The target was a DUF6894 domain-containing protein from Sphingomonas, possibly a single domain of it: MPRFFFHVFNGNGETHDDEGVELGSLEEARAQAVTGIRSILRDEVAHGRLDLGGVLKVADENQHVLFEVRFDEVIDIRSGPSA

The starting design was a 94-residue minibinder: SATFRWLEVIAPGVTIFIKLSKDPNSSKERPTKVYIFKNPNGGEPISTGGSLTVESLSKHIDVVKKLIKKASGDQKERLEEALRLLEEAKEDLQ

Predicted structure:
């Protein structure tokens, strides 16, 4: 199975992923990227911070970036009336 | 399939990122990488990934224990969670 690398660029700087994860498809890699970002944002909200300026870059074994996921595209912020 | 998530712990002067990995046939998450960043300076972490060893885990555990002494409330609880995960990982390597 191909190995994907998940590099995070946010207010802390770069968290470089030199380990990677073997996943069966780009769709699985995108789902993993979304899960990874949401785990970061959950912990930041718990400390009273929400930094949506970050990006996660998914790369292959040759360090070629296959796609990116922005932090702001994995979360839906509502400030209006209740549903 | 294998999965992972980040555990981020924000503390005075530092931010700790722990990559928690889960093998497909396991219910247990385990640390596989630890990154420690200085705050507010950002940039490259002061402790970067490589394979976790008994020695590197011991150093990370010492940092977390010092941070726990300064922490309270939810921040302390998250640091204690990080400590348990790191100590368990160290014990598993011994």
């Amino acid at each position: 199975m191909p190995r994907f690398f998940f590099h995070v660029f946010n207010g802390n700087g770069e968290t470089h992923d030199d380990e990677g994860v073997e996943l069966g498809s780009l769709e699985e890699a995108r789902a993993q990227a979304v899960t990874g970002i949401r785990s970061i944002l959950r912990d930041e909200v718990a400390h009273g911070r929400l930094d949506l300026g970050g990006v996660l870059k998914v790369a292959d074994e040759n360090q070629h970036v296959l796609f990116e996921v922005r932090f702001d595209e994995v979360i839906d912020i509502r400030s209006g009336p209740s549903a | 399939s294998a999965t992972f998530r980040w555990l981020e712990v924000i503390a005075p002067g530092v931010t700790i990122f722990i990559k928690l990995s889960k093998d497909p046939n396991s219910s247990k998450e385990r640390p596989t990488k630890v990154y420690i960043f200085k705050n507010p300076n950002g940039g490259e972490p002061i402790s970067t990934g490589g394979s976790l060893t008994v020695e590197s885990l011991s150093k990370h555990i010492d940092v977390v224990k010092k941070l726990i002494k300064k922490a309270s409330g939810d921040q302390k609880e998250r640091l204690e969670e990080a400590l348990r995960l790191l100590e368990e990982a160290k014990e598993d390597l011994q």

The site had two parts. The binder's first strand lay along a helical stretch of the target, from Q32 to H47, while its second and third strands faced an acidic target loop running from G11 to L23. All structures and effects on binding were model predictions, untested by experiment. Each variant introduced mutations into the best binder so far, called the reference.

The first variant carried N41E, in a binder loop with no lasting target contact. It ranked higher and became the reference. The glutamate found no steady partner either, so the contacts did not explain the gain.

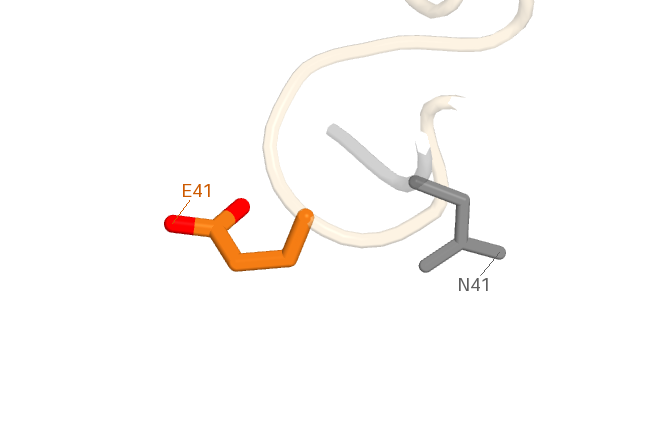
N41E, with the old side chain gray and the new one orange; target residues, blue in other close-ups, are too distant to appear. Dashes in these pictures mark polar contacts in a single prediction; some don't hold up in repeat predictions, and the text doesn't count them.

I10P and T32G replaced an isoleucine resting against target H47 and a threonine hydrogen-bonded to target E19. The pair was predicted to bind far worse, and no reliable complex emerged. Proline may have disrupted the strand's backbone hydrogen bond to target H47, although the glycine could also have contributed.

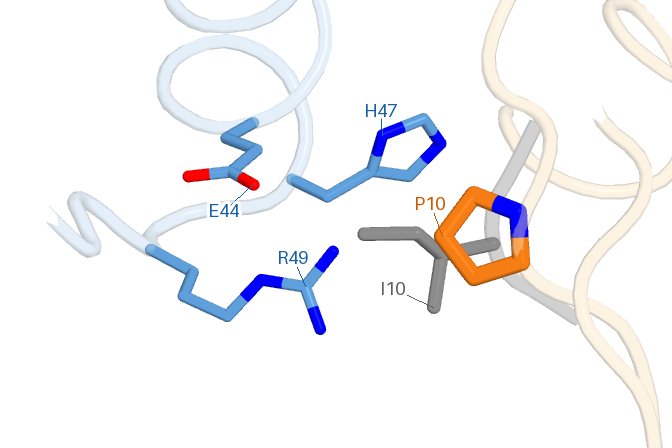
I10P beside target E44, H47 and R49.

A2G and L7V altered marginal contacts, while the accompanying K19E and Y35S changed a lysine paired with target D17 and E19 and a tyrosine lying on target T15 and H16. This variant ranked far lower and could not be placed with confidence. Charge reversal beside the acidic loop was a plausible cause, as was losing the ring.

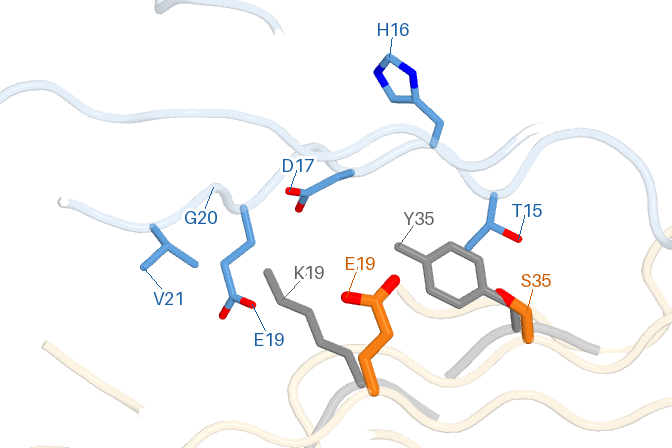
K19E and Y35S on the earlier pose, near target T15, H16, D17 and E19.

In the binder's second helix, R78Y changed a residue touching target H47, and E87K one without a steady partner. Together they were predicted to strengthen binding, and both were kept. The tyrosine covered target A46 as well as H47, suggesting better packing, though its effect was not isolated.

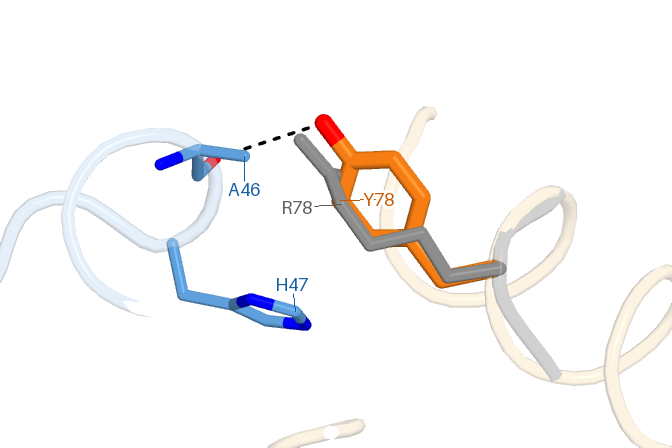
R78Y with target A46 and H47.

S1Y, at the loosely engaged terminus, was combined with E8Y. Binder E8 had hydrogen-bonded to target N12 and paired with target R49, while sitting near the like-charged target E44. The result was inferior by the score. The new Y8 lay against target I40, D43 and E44, packing that perhaps failed to repay the lost salt bridge.

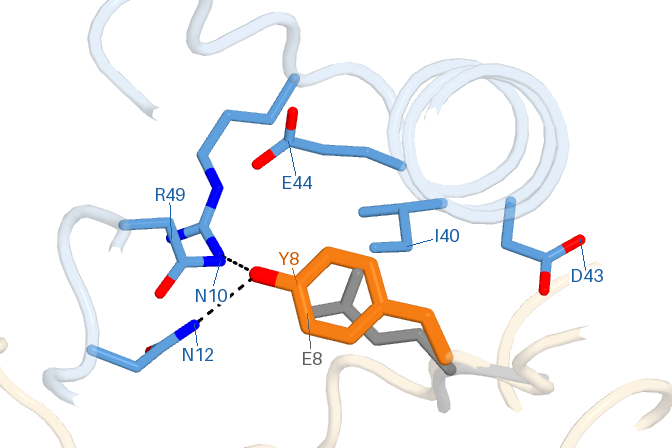
E8Y among target N12, I40, D43, E44 and R49.

A2G was then tried alone, removing a methyl group from a residue that grazed target V21, L23 and Q32. The ranking hardly moved, and the reference stood. Glycine remained peripheral, and a new contact between binder S1 and target M1 apparently added little.

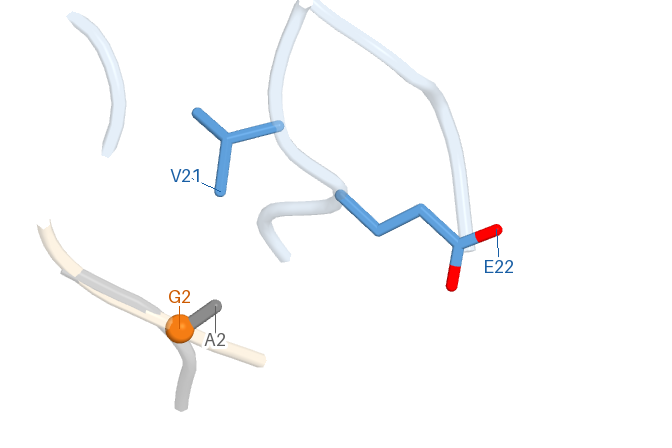
A2G near target V21 and E22.

F37N removed a ring lying across target N12, E14 and T15. This single mutation was predicted to weaken binding greatly, leaving no dependable binding geometry. Asparagine probably offered too little flat surface to cover this part of the loop.

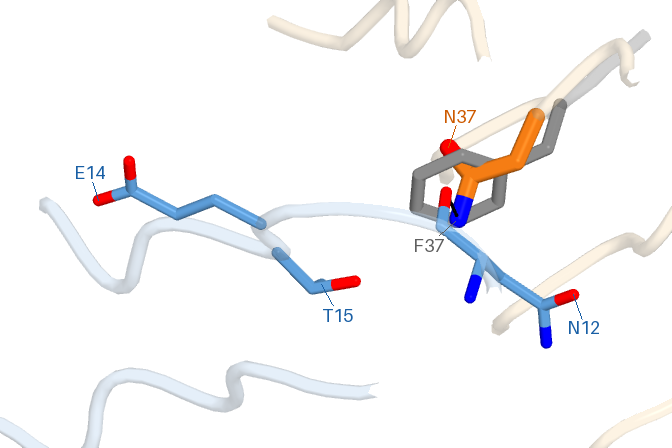
F37N with target N12, E14 and T15.

A2L enlarged the peripheral alanine, while K33A shortened a lysine that paired with target D18 and leaned on target E19. The variant ranked far lower, with its placement unresolved. Loss of the salt bridge seemed the likelier cause.

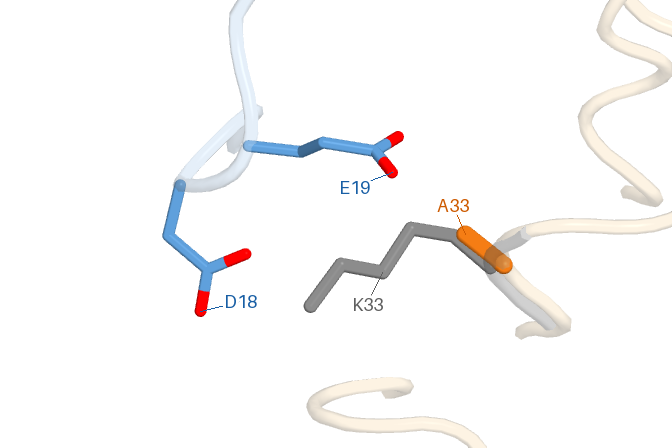
K33A on the earlier pose, beside target D18 and E19.

W6S, F17M, F37L and Y78V replaced four aromatic residues. The first two had shared target T15 and I40, the third had covered the target loop around N12, and the fourth had met target A46 and H47. Predicted binding was far worse, and no credible complex formed. So much packing was presumably lost that no single mutation could be blamed.

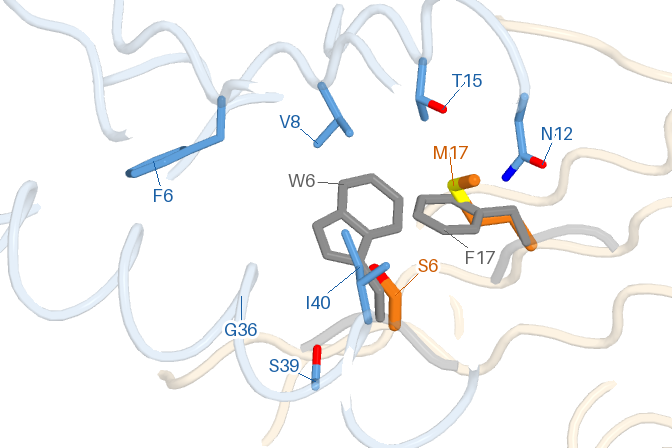
W6S and F17M on the earlier pose, with target V8, T15, G36 and I40.

F4W and F37W enlarged two rings, the first against target F6, V21 and Q32, the second against target N12, E14 and T15. The pair was greatly inferior by the score. Binder W4 lost the backbone hydrogen bond to target Q32, and binder W37 no longer reached target T15. Binder W6 also parted from target V8 and G36, and binder E8 from target R49, suggesting that the added bulk displaced the sheet.

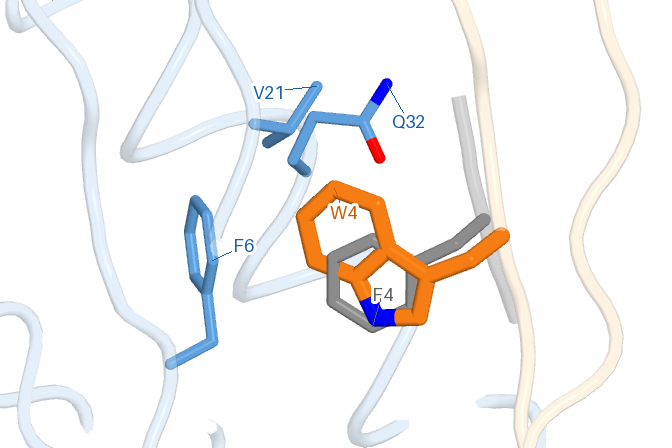
F4W with target F6, V21 and Q32.

I10G and F17L trimmed the side chains touching target H47 and target T15 and I40, respectively. This variant ranked far lower and had no trustworthy orientation. Reduced hydrophobic coverage and a more flexible strand were both possible reasons.

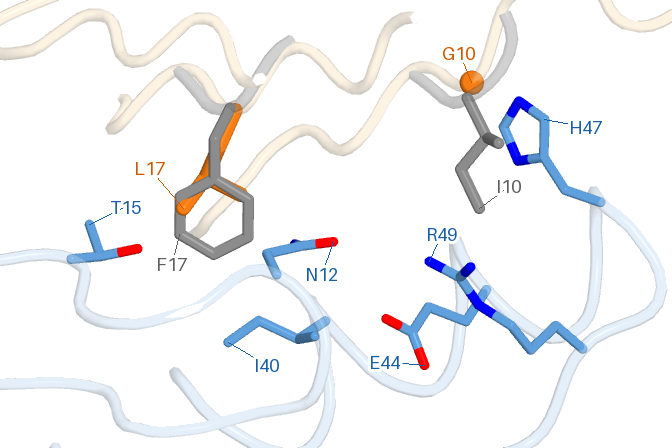
F17L and I10G on the earlier pose, near target T15, I40 and H47.

A2V added branching to the alanine that skimmed target V21, L23 and Q32. Predicted binding was essentially unchanged, and the mutation was not kept. Valine only brushed target V21 and L23, consistent with a position that contributed little.

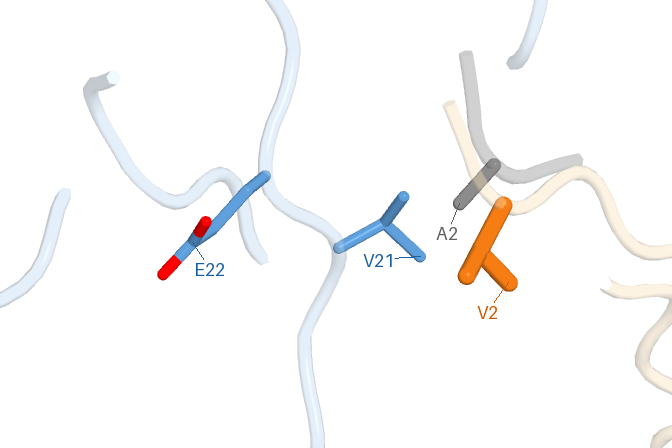
A2V near target V21 and E22.

F4Y, E8I, F17M and G50H together altered the ring on target V21, the salt bridge to target R49, the ring on target I40 and a glycine near target D18. They were predicted to weaken binding sharply. Without a reliable complex, the effects on packing and charge could not be separated.

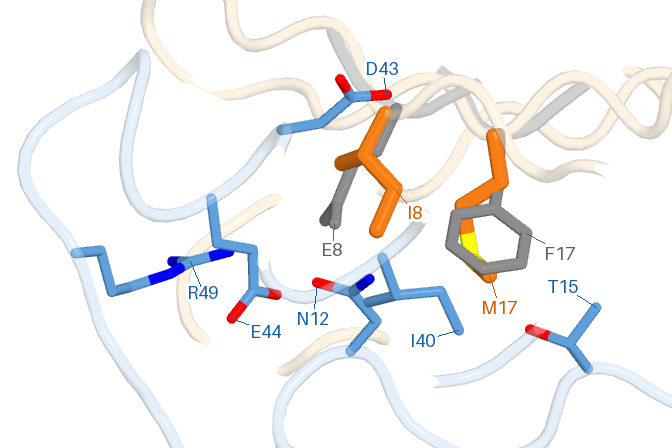
E8I and F17M on the earlier pose, with target T15, I40, E44 and R49.

E8D and K33R preserved both charges, shortening the acid near target E44 and R49 and enlarging the base paired with target D18. The variant ranked far lower and could not be confidently positioned. Aspartate may have fallen short of target R49 while still being repelled by target D43 and E44.

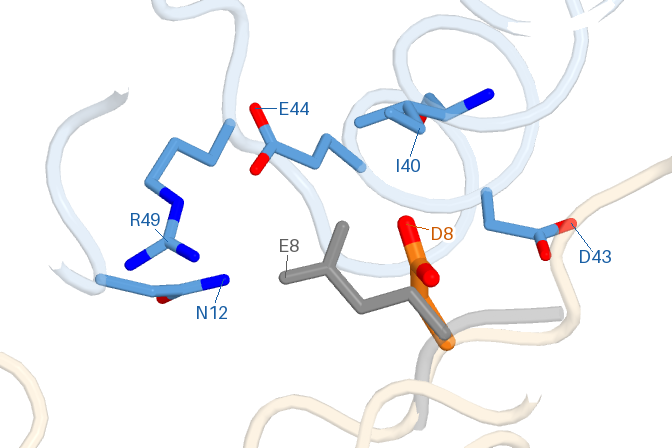
E8D among target N12, D43, E44 and R49.

E8N and K33R changed the same two salt-bridging residues, this time with a neutral amide at position 8. The pair was predicted to bind better and entered the reference. Binder N8 gave up the salt bridge but lay against target D43 and kept the backbone hydrogen bond to it, while binder R33 paired with target D18. Since only amide versus acid distinguished this variant from the preceding one, a short side chain here apparently needed to avoid negative charge.

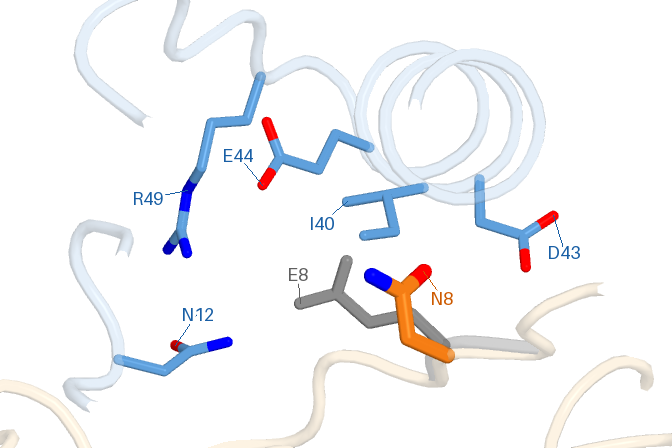
E8N among target N12, D43, E44 and R49.

F4M and R33Q replaced the ring on target F6, V21 and Q32 and the arginine paired with target D18. The variant ranked lower. Methionine kept the same partners, whereas glutamine exchanged the salt bridge for hydrogen bonds to target H16 and D18. Target E19 also switched its pairing from binder K19 to R30. Poorer charge matching or looser packing could have accounted for the decline.

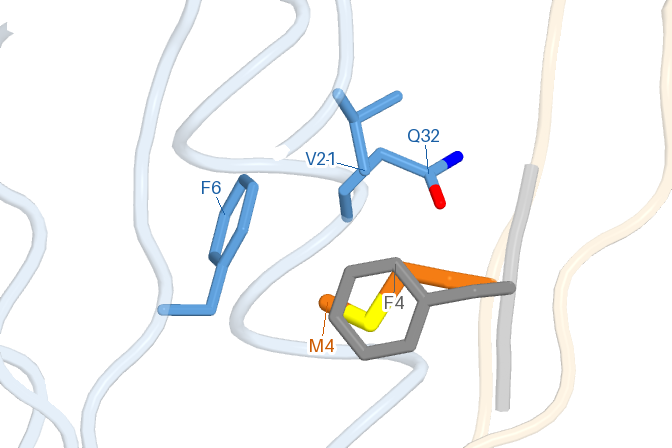
F4M with target F6, V21 and Q32.

W6F, I10M, T32S and F37H spanned the interface. The tryptophan had touched target V8, T15, G36 and I40; the isoleucine, target E44, H47 and R49; the threonine, target E19; and the phenylalanine, target N12, E14 and T15. The combination was superior by the score and was carried forward. Most partners were retained, and binder H37 added a hydrogen bond to target T15. Elsewhere, binder S1 reached target E28 and binder P45 met target N12. A polar ring may have suited the loop, but no mutation could be credited individually.

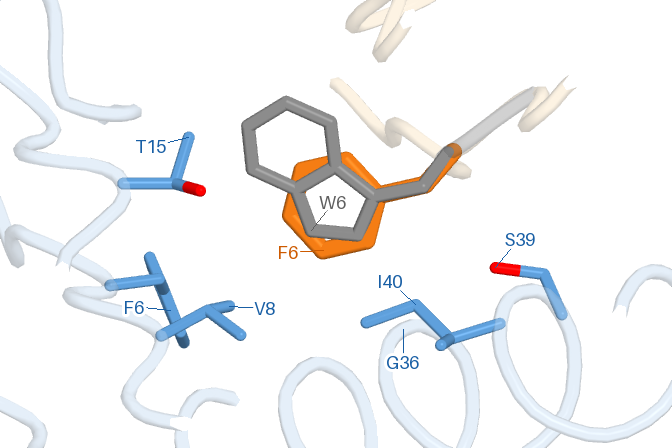
W6F with target V8, T15, G36, S39 and I40.

S32K and R33H changed the serine hydrogen-bonded to target E19 and the arginine paired with target D18. This variant was predicted to bind far worse. Lysine scarcely reached target E19, and histidine made hydrogen bonds along target D17 to E19 without a salt bridge. Those bonds probably could not replace the charge pair and the serine's contact.

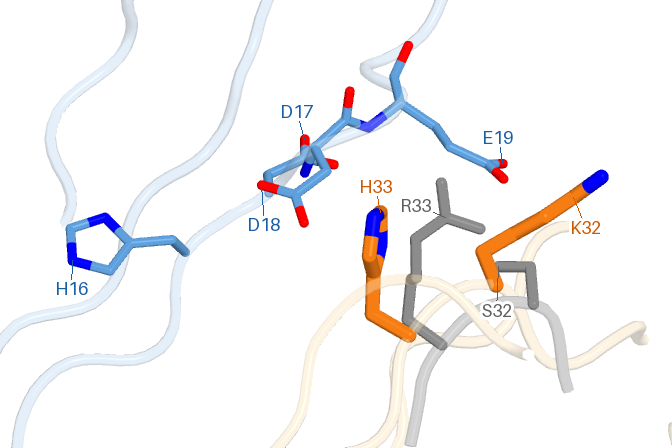
R33H and S32K beside target H16, D17, D18 and E19.

The best design therefore combined W6F, E8N, I10M, T32S, K33R, F37H, N41E, R78Y and E87K. It ranked far higher than the start and had a confidently predicted interface.

Its sequence was: SATFRFLNVMAPGVTIFIKLSKDPNSSKERPSRVYIHKNPEGGEPISTGGSLTVESLSKHIDVVKKLIKKASGDQKEYLEEALRLLKEAKEDLQ

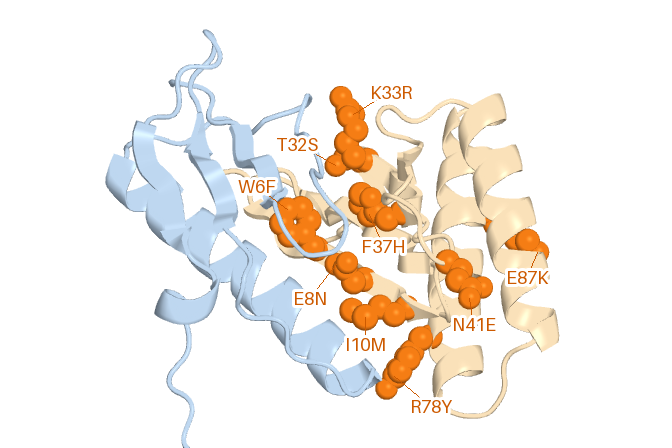
The final complex, with the target pale blue, the binder pale orange and the side chains that differ from the start as orange spheres.

Overall, the predictions favored a first strand whose backbone hydrogen-bonded to target Q32, S39, D43 and H47 through binder positions 4, 6, 8 and 10. Aromatic residues at binder positions 4, 6 and 17 covered the hydrophobic surface around target V8, V21 and I40, while isoleucine or methionine at 10 and tyrosine at 78 met target H47. Position 8 did best with a short neutral amide.

Against the target's acidic loop, the favored binder had positive charges at 19 and 33, a small hydroxyl side chain at 32, tyrosine at 35 and a single ring, phenylalanine or histidine, at 37. The predictions disfavored removing those charges, stripping the aromatic rings, enlarging positions 4 and 37 together, and placing aspartate at 8 or glycine or proline at 10, although most of these preferences were inferred from mutations made in combination.